A nanobody against a phosphomevalonate dehydratase small subunit-like domain

How does a binder grip a surface where arginines and glutamates lie among small nonpolar residues and glycines? Charges need partners or water, nonpolar patches need a close fit, and glycine offers little but backbone. This is the problem posed by our target, a phosphomevalonate dehydratase small subunit-like domain-containing protein from Alphaproteobacteria. All structures here are predictions, and every verdict on binding is computed from their interfaces rather than measured.

Target sequence: MTEGSRWSARALVRGLAEGPAMVSGTALSFLGDLDIRTGRVVGASSDLAGRVVAGRVLVLPETRGSAGAWRFLYQLKVHGTHPAALVLRTLPDPSVVQGAILSEVPVVMPSDAGFWDAIRDGEILRVDGDAACVAQNSNG

Starting nanobody: QVQLQESGGGLVQAGGSLRLSCAASGSLAAYPIVGWYRQAPGKQREFVAISLELATDYAGSVKGRFTISRDNAKNTVYLQMNSLEPEDTAVYYCNVYRRSLLYWGQGTQVTVSA

This is the structural model for those sequences.
């Protein structure tokens, strides 16, 4: 069995999800950076520009958003283009949390500093908002 | 639950091509998001490609060389792999998403020799 790491996290939105990590060093705006119909990042300033967030575990330093962010995240859900989960370094705007709840997207904040050094883009993560952890997915 | 069976793997020389197929039991149309992943010996399983209704995306290391496609009428997902390199050697898995979880096939071995 391939051994995977597991990191404690503060759970902001409950639920269980898994998907390939999409790791960013820049903020992502749910108001302006995403094409709702495709899930493609269209914000030119984002280091994710051109990539598709659908089904990904987004690993972000922060999100940008205002009172309207929940609407856009929910619209992603309606189109089936929403991320599988959010893994955040900093506390998100409440509107992002609201949208994630409505869209059934788990949101966690790793409390273990080792997570941020270990995570690599494309590796499968399992986000468990009920157990308050993030783990690398092992062979199924 | 859907069952997935990959085929089309094998041994190929660097620079060659392979086409992987993934047959799904039941209706693939019920799974709008499908993908391909790979696992090299001693490494974690990693993302290769994803397809959804209006978009596709790829890992940076395979972009431009690999193409994911699907045929809902045949309940099959494909991965066309061109310009293969030894670092592409891995077991390749197709998958579907359901309720934010991944459901995997059995895998097919791809070996790329120098």
């Amino acid at each position: 069995m391939t051994e995977g790491s597991r990191w404690s996290a503060r759970a902001l939105v409950r639920g269980l999800a898994e998907g390939p990590a999409m790791v960013s060093g820049t903020a992502l705006s749910f108001l302006g950076d995403l094409d709702i119909r495709t899930g493609r990042v269209v914000g030119a300033s984002s280091d994710l520009a051109g990539r598709v967030v659908a089904g990904r575990v987004l690993v972000l330093p922060e999100t940008r958003g205002s009172a309207g962010a929940w609407r856009f995240l929910y619209q992603l859900k309606v189109h089936g283009t929403h991320p599988a989960a959010l893994v955040l370094r900093t506390l998100p705007d409440p509107s992002v949390v609201q949208g994630a709840i409505l869209s059934e997207v788990p949101v966690v904040m790793p409390s273990d500093a080792g997570f941020w050094d270990a995570i690599r883009d494309g590796e499968i993560l399992r986000v468990d908002g009920d157990a308050a952890c993030v783990a690398q997915n092992s062979n199924g | 639950q859907v069952q997935l069976q990959e085929s089309g793997g094998g041994l190929v020389q660097a620079g060659g091509s392979l086409r992987l197929s993934c047959a799904a039991s039941g209706s693939l149309a019920a799974y709008p998001i499908v993908g391909w992943y790979r696992q090299a010996p001693g490494k974690q399983r990693e993302f290769v490609a994803i397809s959804l209704e209006l978009a596709t995306d790829y890992a940076g290391s395979v972009k431009g060389r690999f193409t994911i496609s699907r045929d809902n009428a045949k309940n099959t997902v494909y991965l066309q792999m061109n310009s293969l390199e030894p670092e592409d050697t891995a077991v390749y898995y197709c998958n579907v998403y359901r309720r934010s979880l991944l459901y995997w096939g059995q895998g097919t071995q791809v070996t790329v020799s120098a």

Numbering runs sequentially along each chain, with no antibody numbering scheme. Each candidate makes one mutation in the running best, initially the starting nanobody, and is compared with it.

1. What does a hydroxyl add in the binder's CDR1, through p.Ala30Ser? In silico, it makes no real difference. Neither alanine nor serine holds a steady contact with the target, so the hydroxyl presumably has no partner there. Binder Leu101 loses its contact with target Ala17 at no apparent cost. We keep the starting design.

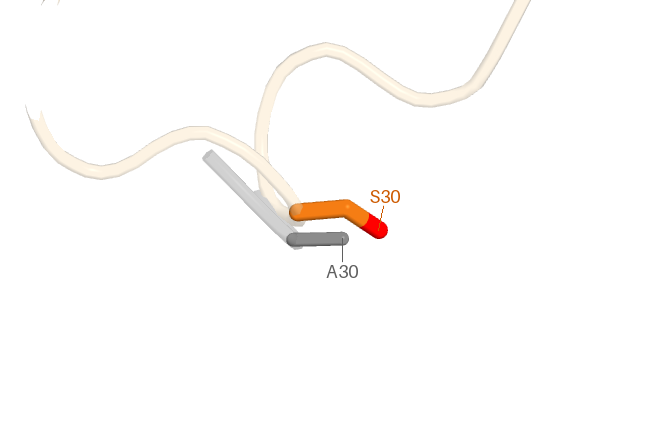
The site of p.Ala30Ser, with the old side chain gray and the new one orange; target residues, blue in these close-ups, are too distant to appear. Throughout, dashed lines are the polar contacts of just the one model drawn; the discussion ignores those that don't recur across predictions.

2. How does p.Leu54Gln fare in CDR2? It underperforms badly in silico. Leucine rests against target Arg37, whereas glutamine yields no reliable bound arrangement. Arginine has a hydrocarbon stem beneath its charged tip, which may suit leucine better than a polar amide. Leucine stays.

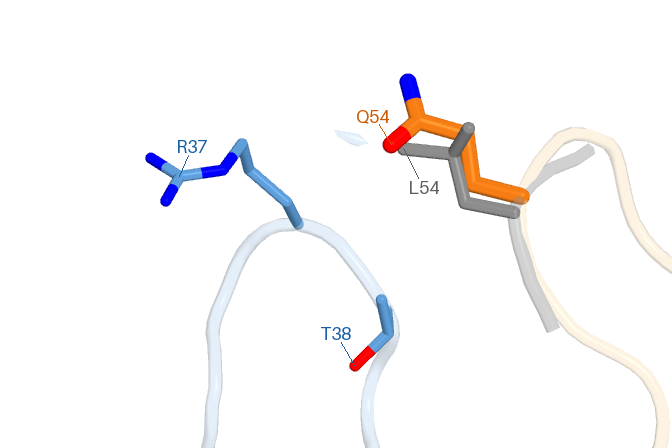
The p.Leu54Gln mutation beside target Arg37 and Thr38.

3. What about a positive charge in CDR3, with p.Leu101Lys? This is expected to hurt. Leucine lies along target Leu16, Ala17 and Glu18, while lysine only grazes Glu18. The opposite charges form no salt bridge, so the candidate apparently gives up packing for nothing, and we set it aside.

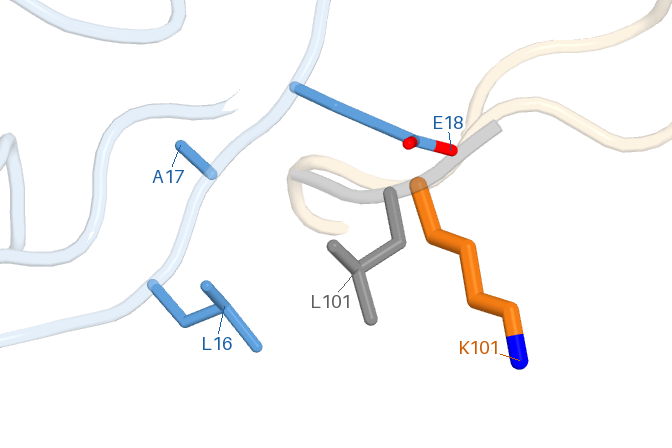
The p.Leu101Lys mutation with target Leu16, Ala17 and Glu18.

4. And an aromatic ring there, p.Leu101Phe? The candidate underperforms in silico and is dropped. Phenylalanine keeps target Leu16 and Glu18 but misses Ala17, while binder Asp57 gains a salt bridge to target Arg51. Since losing Ala17 was harmless earlier, these contacts do not readily explain the result.

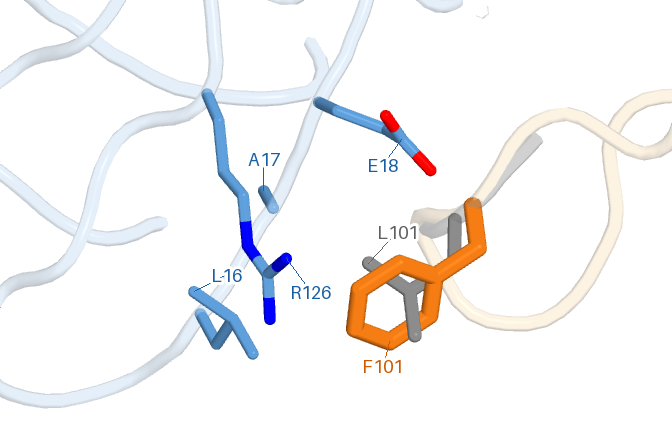
The p.Leu101Phe mutation among target Leu16, Ala17, Glu18 and Arg126.

5. What happens when a methyl branch moves, as in CDR1's p.Ile33Leu? The candidate outperforms in silico and becomes the running best. Isoleucine merely brushes target Ala54 and Gly80; leucine settles against Ala54, probably because branching farther from the backbone fits better. The gain comes even though binder Asp57 loses its salt bridge to target Arg56.

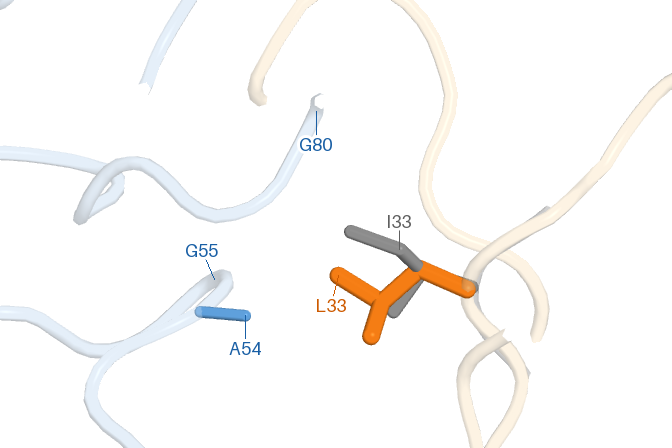
The p.Ile33Leu mutation near target Ala54, Gly55 and Gly80.

6. How does CDR3 respond to p.Leu102Phe? The mutation is expected to hurt greatly and is not kept. Leucine packs against target Glu18 and Ile124, and its backbone hydrogen-bonds to Glu18. Phenylalanine lies against Glu18, Gly19 and Pro20, losing both that bond and Ile124. Binder Leu101 also leaves Glu18, although binder Ile50 reaches target Val52. The ring seems to unseat the loop.

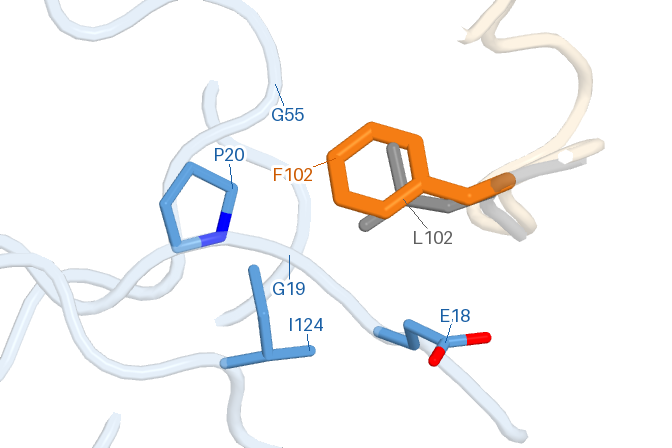
The p.Leu102Phe mutation with target Glu18, Gly19, Pro20 and Ile124.

7. With Leu33 in the binder, what does p.Leu101Lys do? Again it underperforms in silico. Leucine's contacts with target Leu16, Ala17 and Glu18 shrink to a glancing touch on Glu18. A new contact between binder Ile50 and target Val52 evidently cannot compensate, and the running best stands.

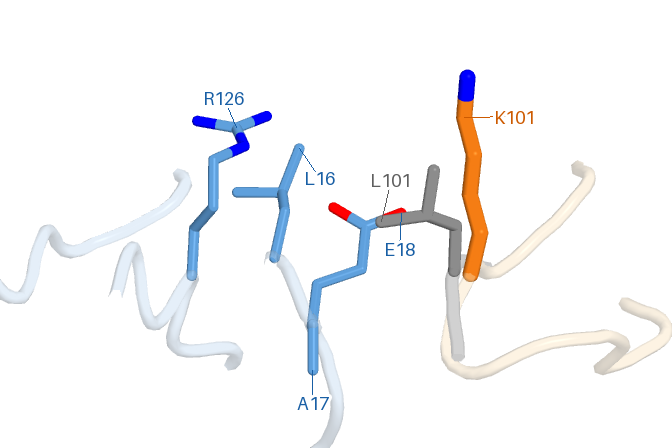
The p.Leu101Lys mutation beside target Leu16, Ala17, Glu18 and Arg126.

8. Suppose CDR2 trades an acid for a hydroxyl, with p.Asp57Ser? We expect this to hurt severely, and keep aspartate. It packs against target Arg51 and Val52 and hydrogen-bonds to the Val52 backbone; with serine, the prediction cannot place the binder confidently. Serine may be too short for that bond, and it offers nearby arginines no countercharge.

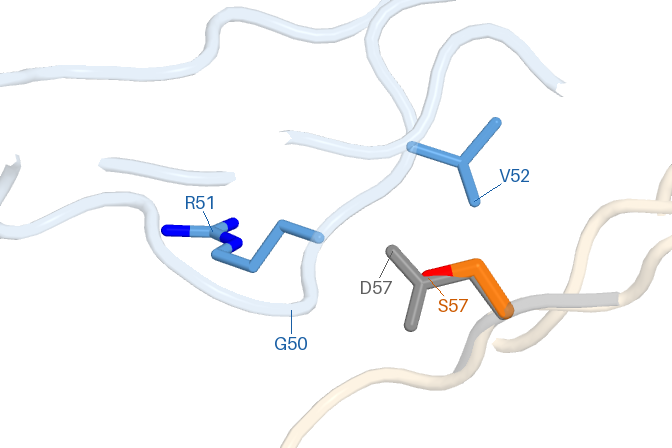
The p.Asp57Ser variant laid onto the earlier design's pose, with target Gly50, Arg51 and Val52.

9. What follows from p.Ala55Gln in the same loop? It underperforms by a wide margin in silico. Alanine's methyl sits against target Thr38, whereas glutamine leaves the binding arrangement uncertain. A snug space that cannot take a longer, polar side chain is a plausible cause. Alanine remains.

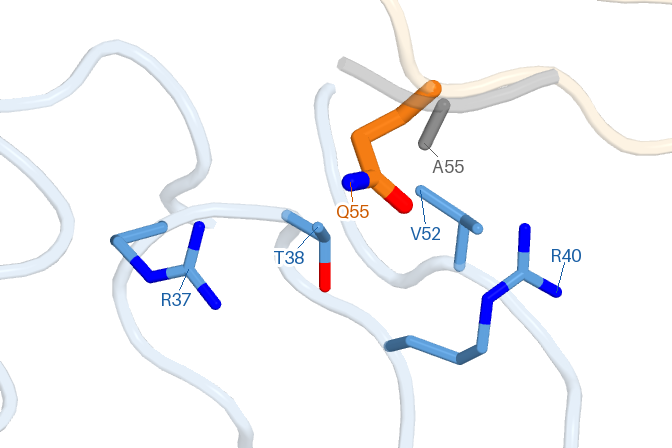
The p.Ala55Gln variant superimposed on the earlier pose, near target Arg37, Thr38, Arg40 and Val52.

10. How does an acid do in CDR3, through p.Leu102Asp? The mutation is expected to hurt heavily and is discarded. Where leucine engages target Glu18 and Ile124, aspartate gives no dependable complex. It would put like charges together and withdraw a nonpolar partner from Ile124, and either could matter.

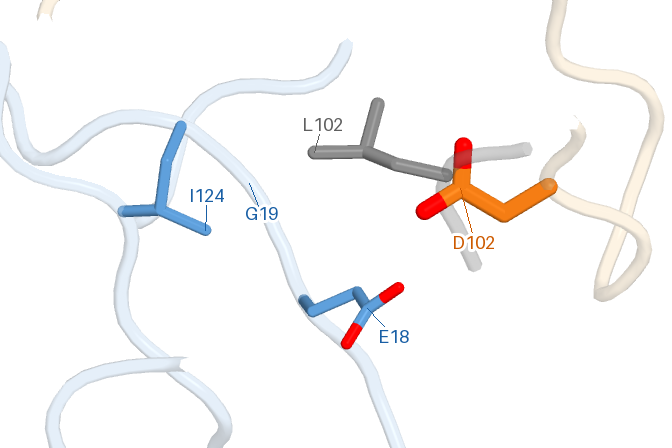
The p.Leu102Asp variant placed on the earlier pose, with target Glu18, Gly19 and Ile124.

11. What if a CDR3 side chain goes altogether, as in p.Tyr97Gly? In silico, the candidate underperforms sharply, so we pass it over. Tyrosine lies against target Gly55 and Ala84; with glycine, no convincing pose emerges. Glycine both removes contacts and loosens the backbone, and this comparison cannot separate those effects.

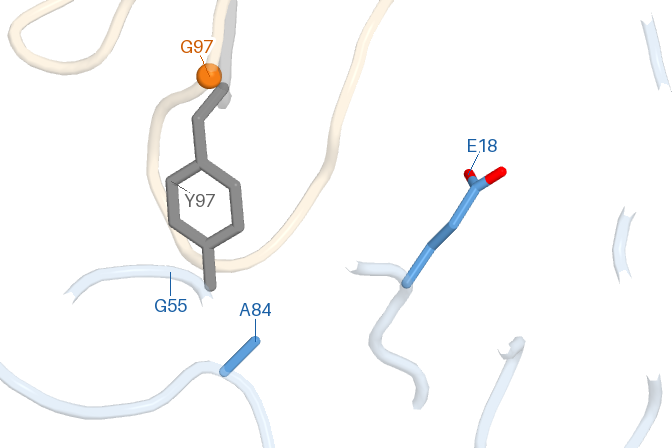
The p.Tyr97Gly mutation near target Glu18, Gly55 and Ala84.

12. What does p.Pro32Asn bring to CDR1? It is expected to help, and we carry it forward with Leu33. Proline has no lasting target contact, but asparagine hydrogen-bonds to the backbone of target Gly80. An amide suits such exposed backbone, and the new bond probably contributes, though releasing proline's constraint may too.

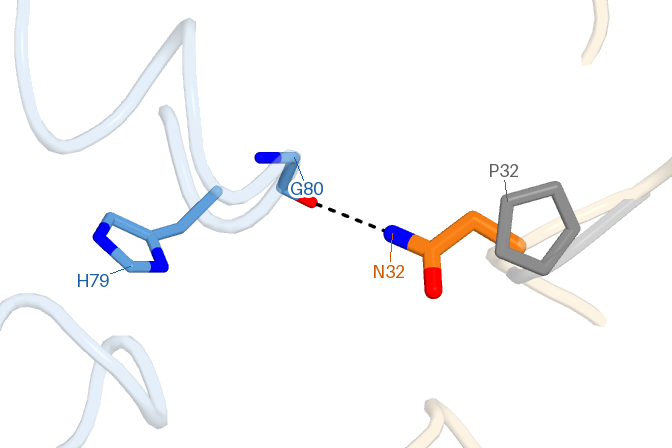
The p.Pro32Asn mutation beside target His79 and Gly80.

13. On this new running best, how does p.Leu102Phe perform? It underperforms severely in silico and is left behind. The ring touches target Glu18 and Gly19, but leucine's backbone bond to Glu18 and packing on Ile124 vanish. Once more, binder Leu101 leaves target Glu18 while binder Ile50 meets target Val52, suggesting the same misfit.

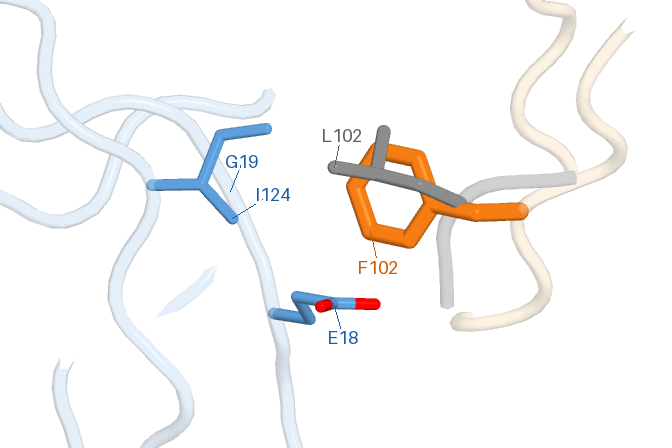
The p.Leu102Phe mutation with target Glu18, Gly19 and Ile124.

14. What of an amide in CDR2, with p.Asp57Gln? This is expected to hurt a great deal, so aspartate stays. Its hold on target Arg51 and Val52 gives way to an unresolved pose. Glutamine can hydrogen-bond but is longer and neutral; taken with serine, it suggests that aspartate's reach, charge or both matter.

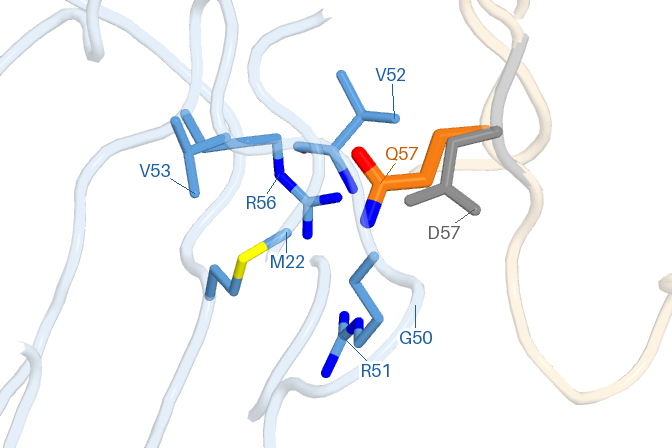
The p.Asp57Gln variant laid onto the earlier pose, with target Arg51, Val52, Val53 and Arg56.

15. Where does p.Leu101Phe stand now that the binder carries Leu33 and Asn32? It underperforms in silico and is not retained. Leucine here touches target Leu16 and Glu18; phenylalanine keeps both and adds Arg126. The contacts leave the decline unexplained, and show that touching more residues need not improve a prediction.

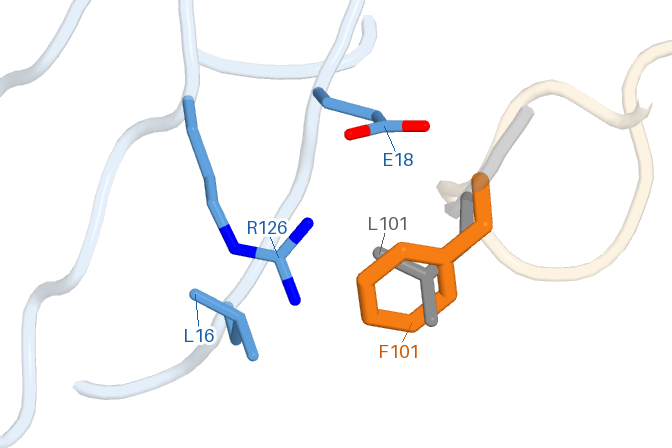
The p.Leu101Phe mutation among target Leu16, Glu18 and Arg126.

16. And p.Asp57Ser in this same background? Again it is expected to hurt badly, leaving the running best unchanged. Aspartate's packing on target Arg51 and Val52 and its bond to the Val52 backbone are replaced by no trustworthy pose, strengthening the inference that it anchors CDR2.

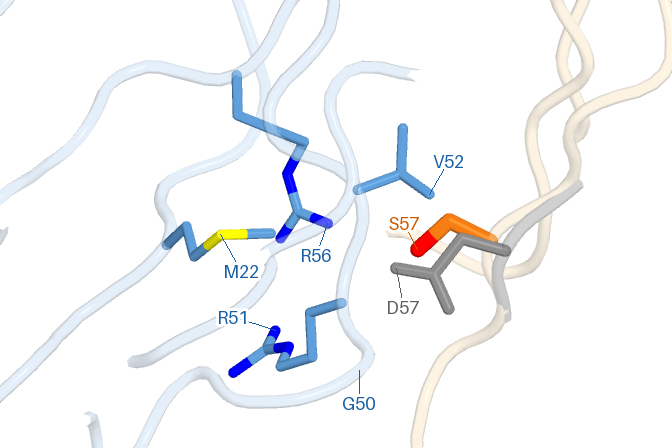
The p.Asp57Ser variant superimposed on the earlier pose, near target Gly50, Arg51, Val52 and Arg56.

17. How does a small branched residue fare in CDR3, with p.Tyr97Val? It outperforms in silico and is kept. Tyrosine here packs against target Gly55 and Ala84 and hydrogen-bonds to the Glu18 backbone; valine makes no steady target contact, while binder Arg45 gains one with target Asn139. These contacts hardly explain the gain. Given glycine's result, the position may need a side chain that supports the loop's shape, as strand-favoring valine could.

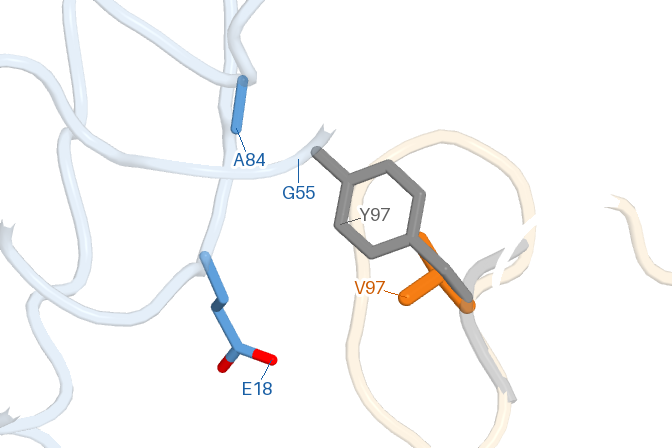
The p.Tyr97Val mutation near target Glu18, Gly55 and Ala84.

The overall best combines p.Ile33Leu, p.Pro32Asn and p.Tyr97Val. It far outperforms the starting nanobody in silico, with a confidently predicted interface.

Final nanobody: QVQLQESGGGLVQAGGSLRLSCAASGSLAAYNLVGWYRQAPGKQREFVAISLELATDYAGSVKGRFTISRDNAKNTVYLQMNSLEPEDTAVYYCNVVRRSLLYWGQGTQVTVSA

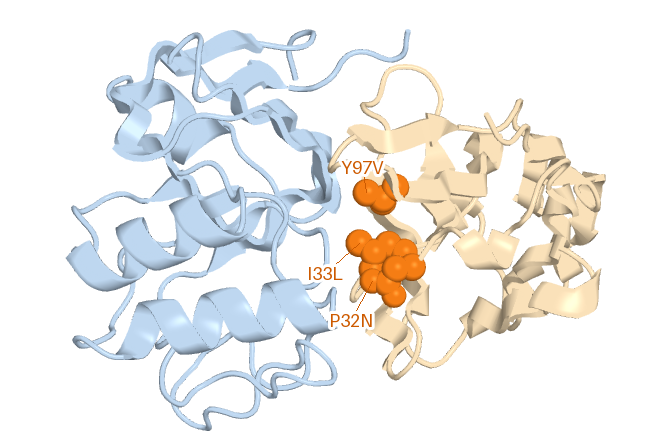
The whole final complex, with the target pale blue, the binder pale orange and the side chains that differ from the start as orange spheres.

So what does this target want? The predictions favor compact nonpolar side chains backed by hydrogen bonds involving backbone. In CDR1, that means Leu33 against target Ala54 and Asn32 bonding to target Gly80. In CDR2, it means Leu54 on target Arg37, small Ala55 on target Thr38, and Asp57 at target Arg51 and Val52. In CDR3, they favor Leu101 along target Leu16 and Glu18, Leu102 against target Glu18 and Ile124, and valine at binder position 97.

Other modelled contacts persist but were never varied. Binder Tyr37, Arg45, Phe47 and Trp104 cover the target's patch around Pro20 and Ile124, and binder Leu52 meets target Ala54. The backbones of binder Phe47, Thr56 and Ser100 bond to target Gly122, Arg40 and Glu18, respectively.

In the binder, the predictions disfavor glutamine at 54 or 55, serine or glutamine at 57, glycine at 97, lysine at 101, aspartate at 102, and phenylalanine at either 101 or 102. Even beside this target's charged residues, they often favor a well-fitted leucine.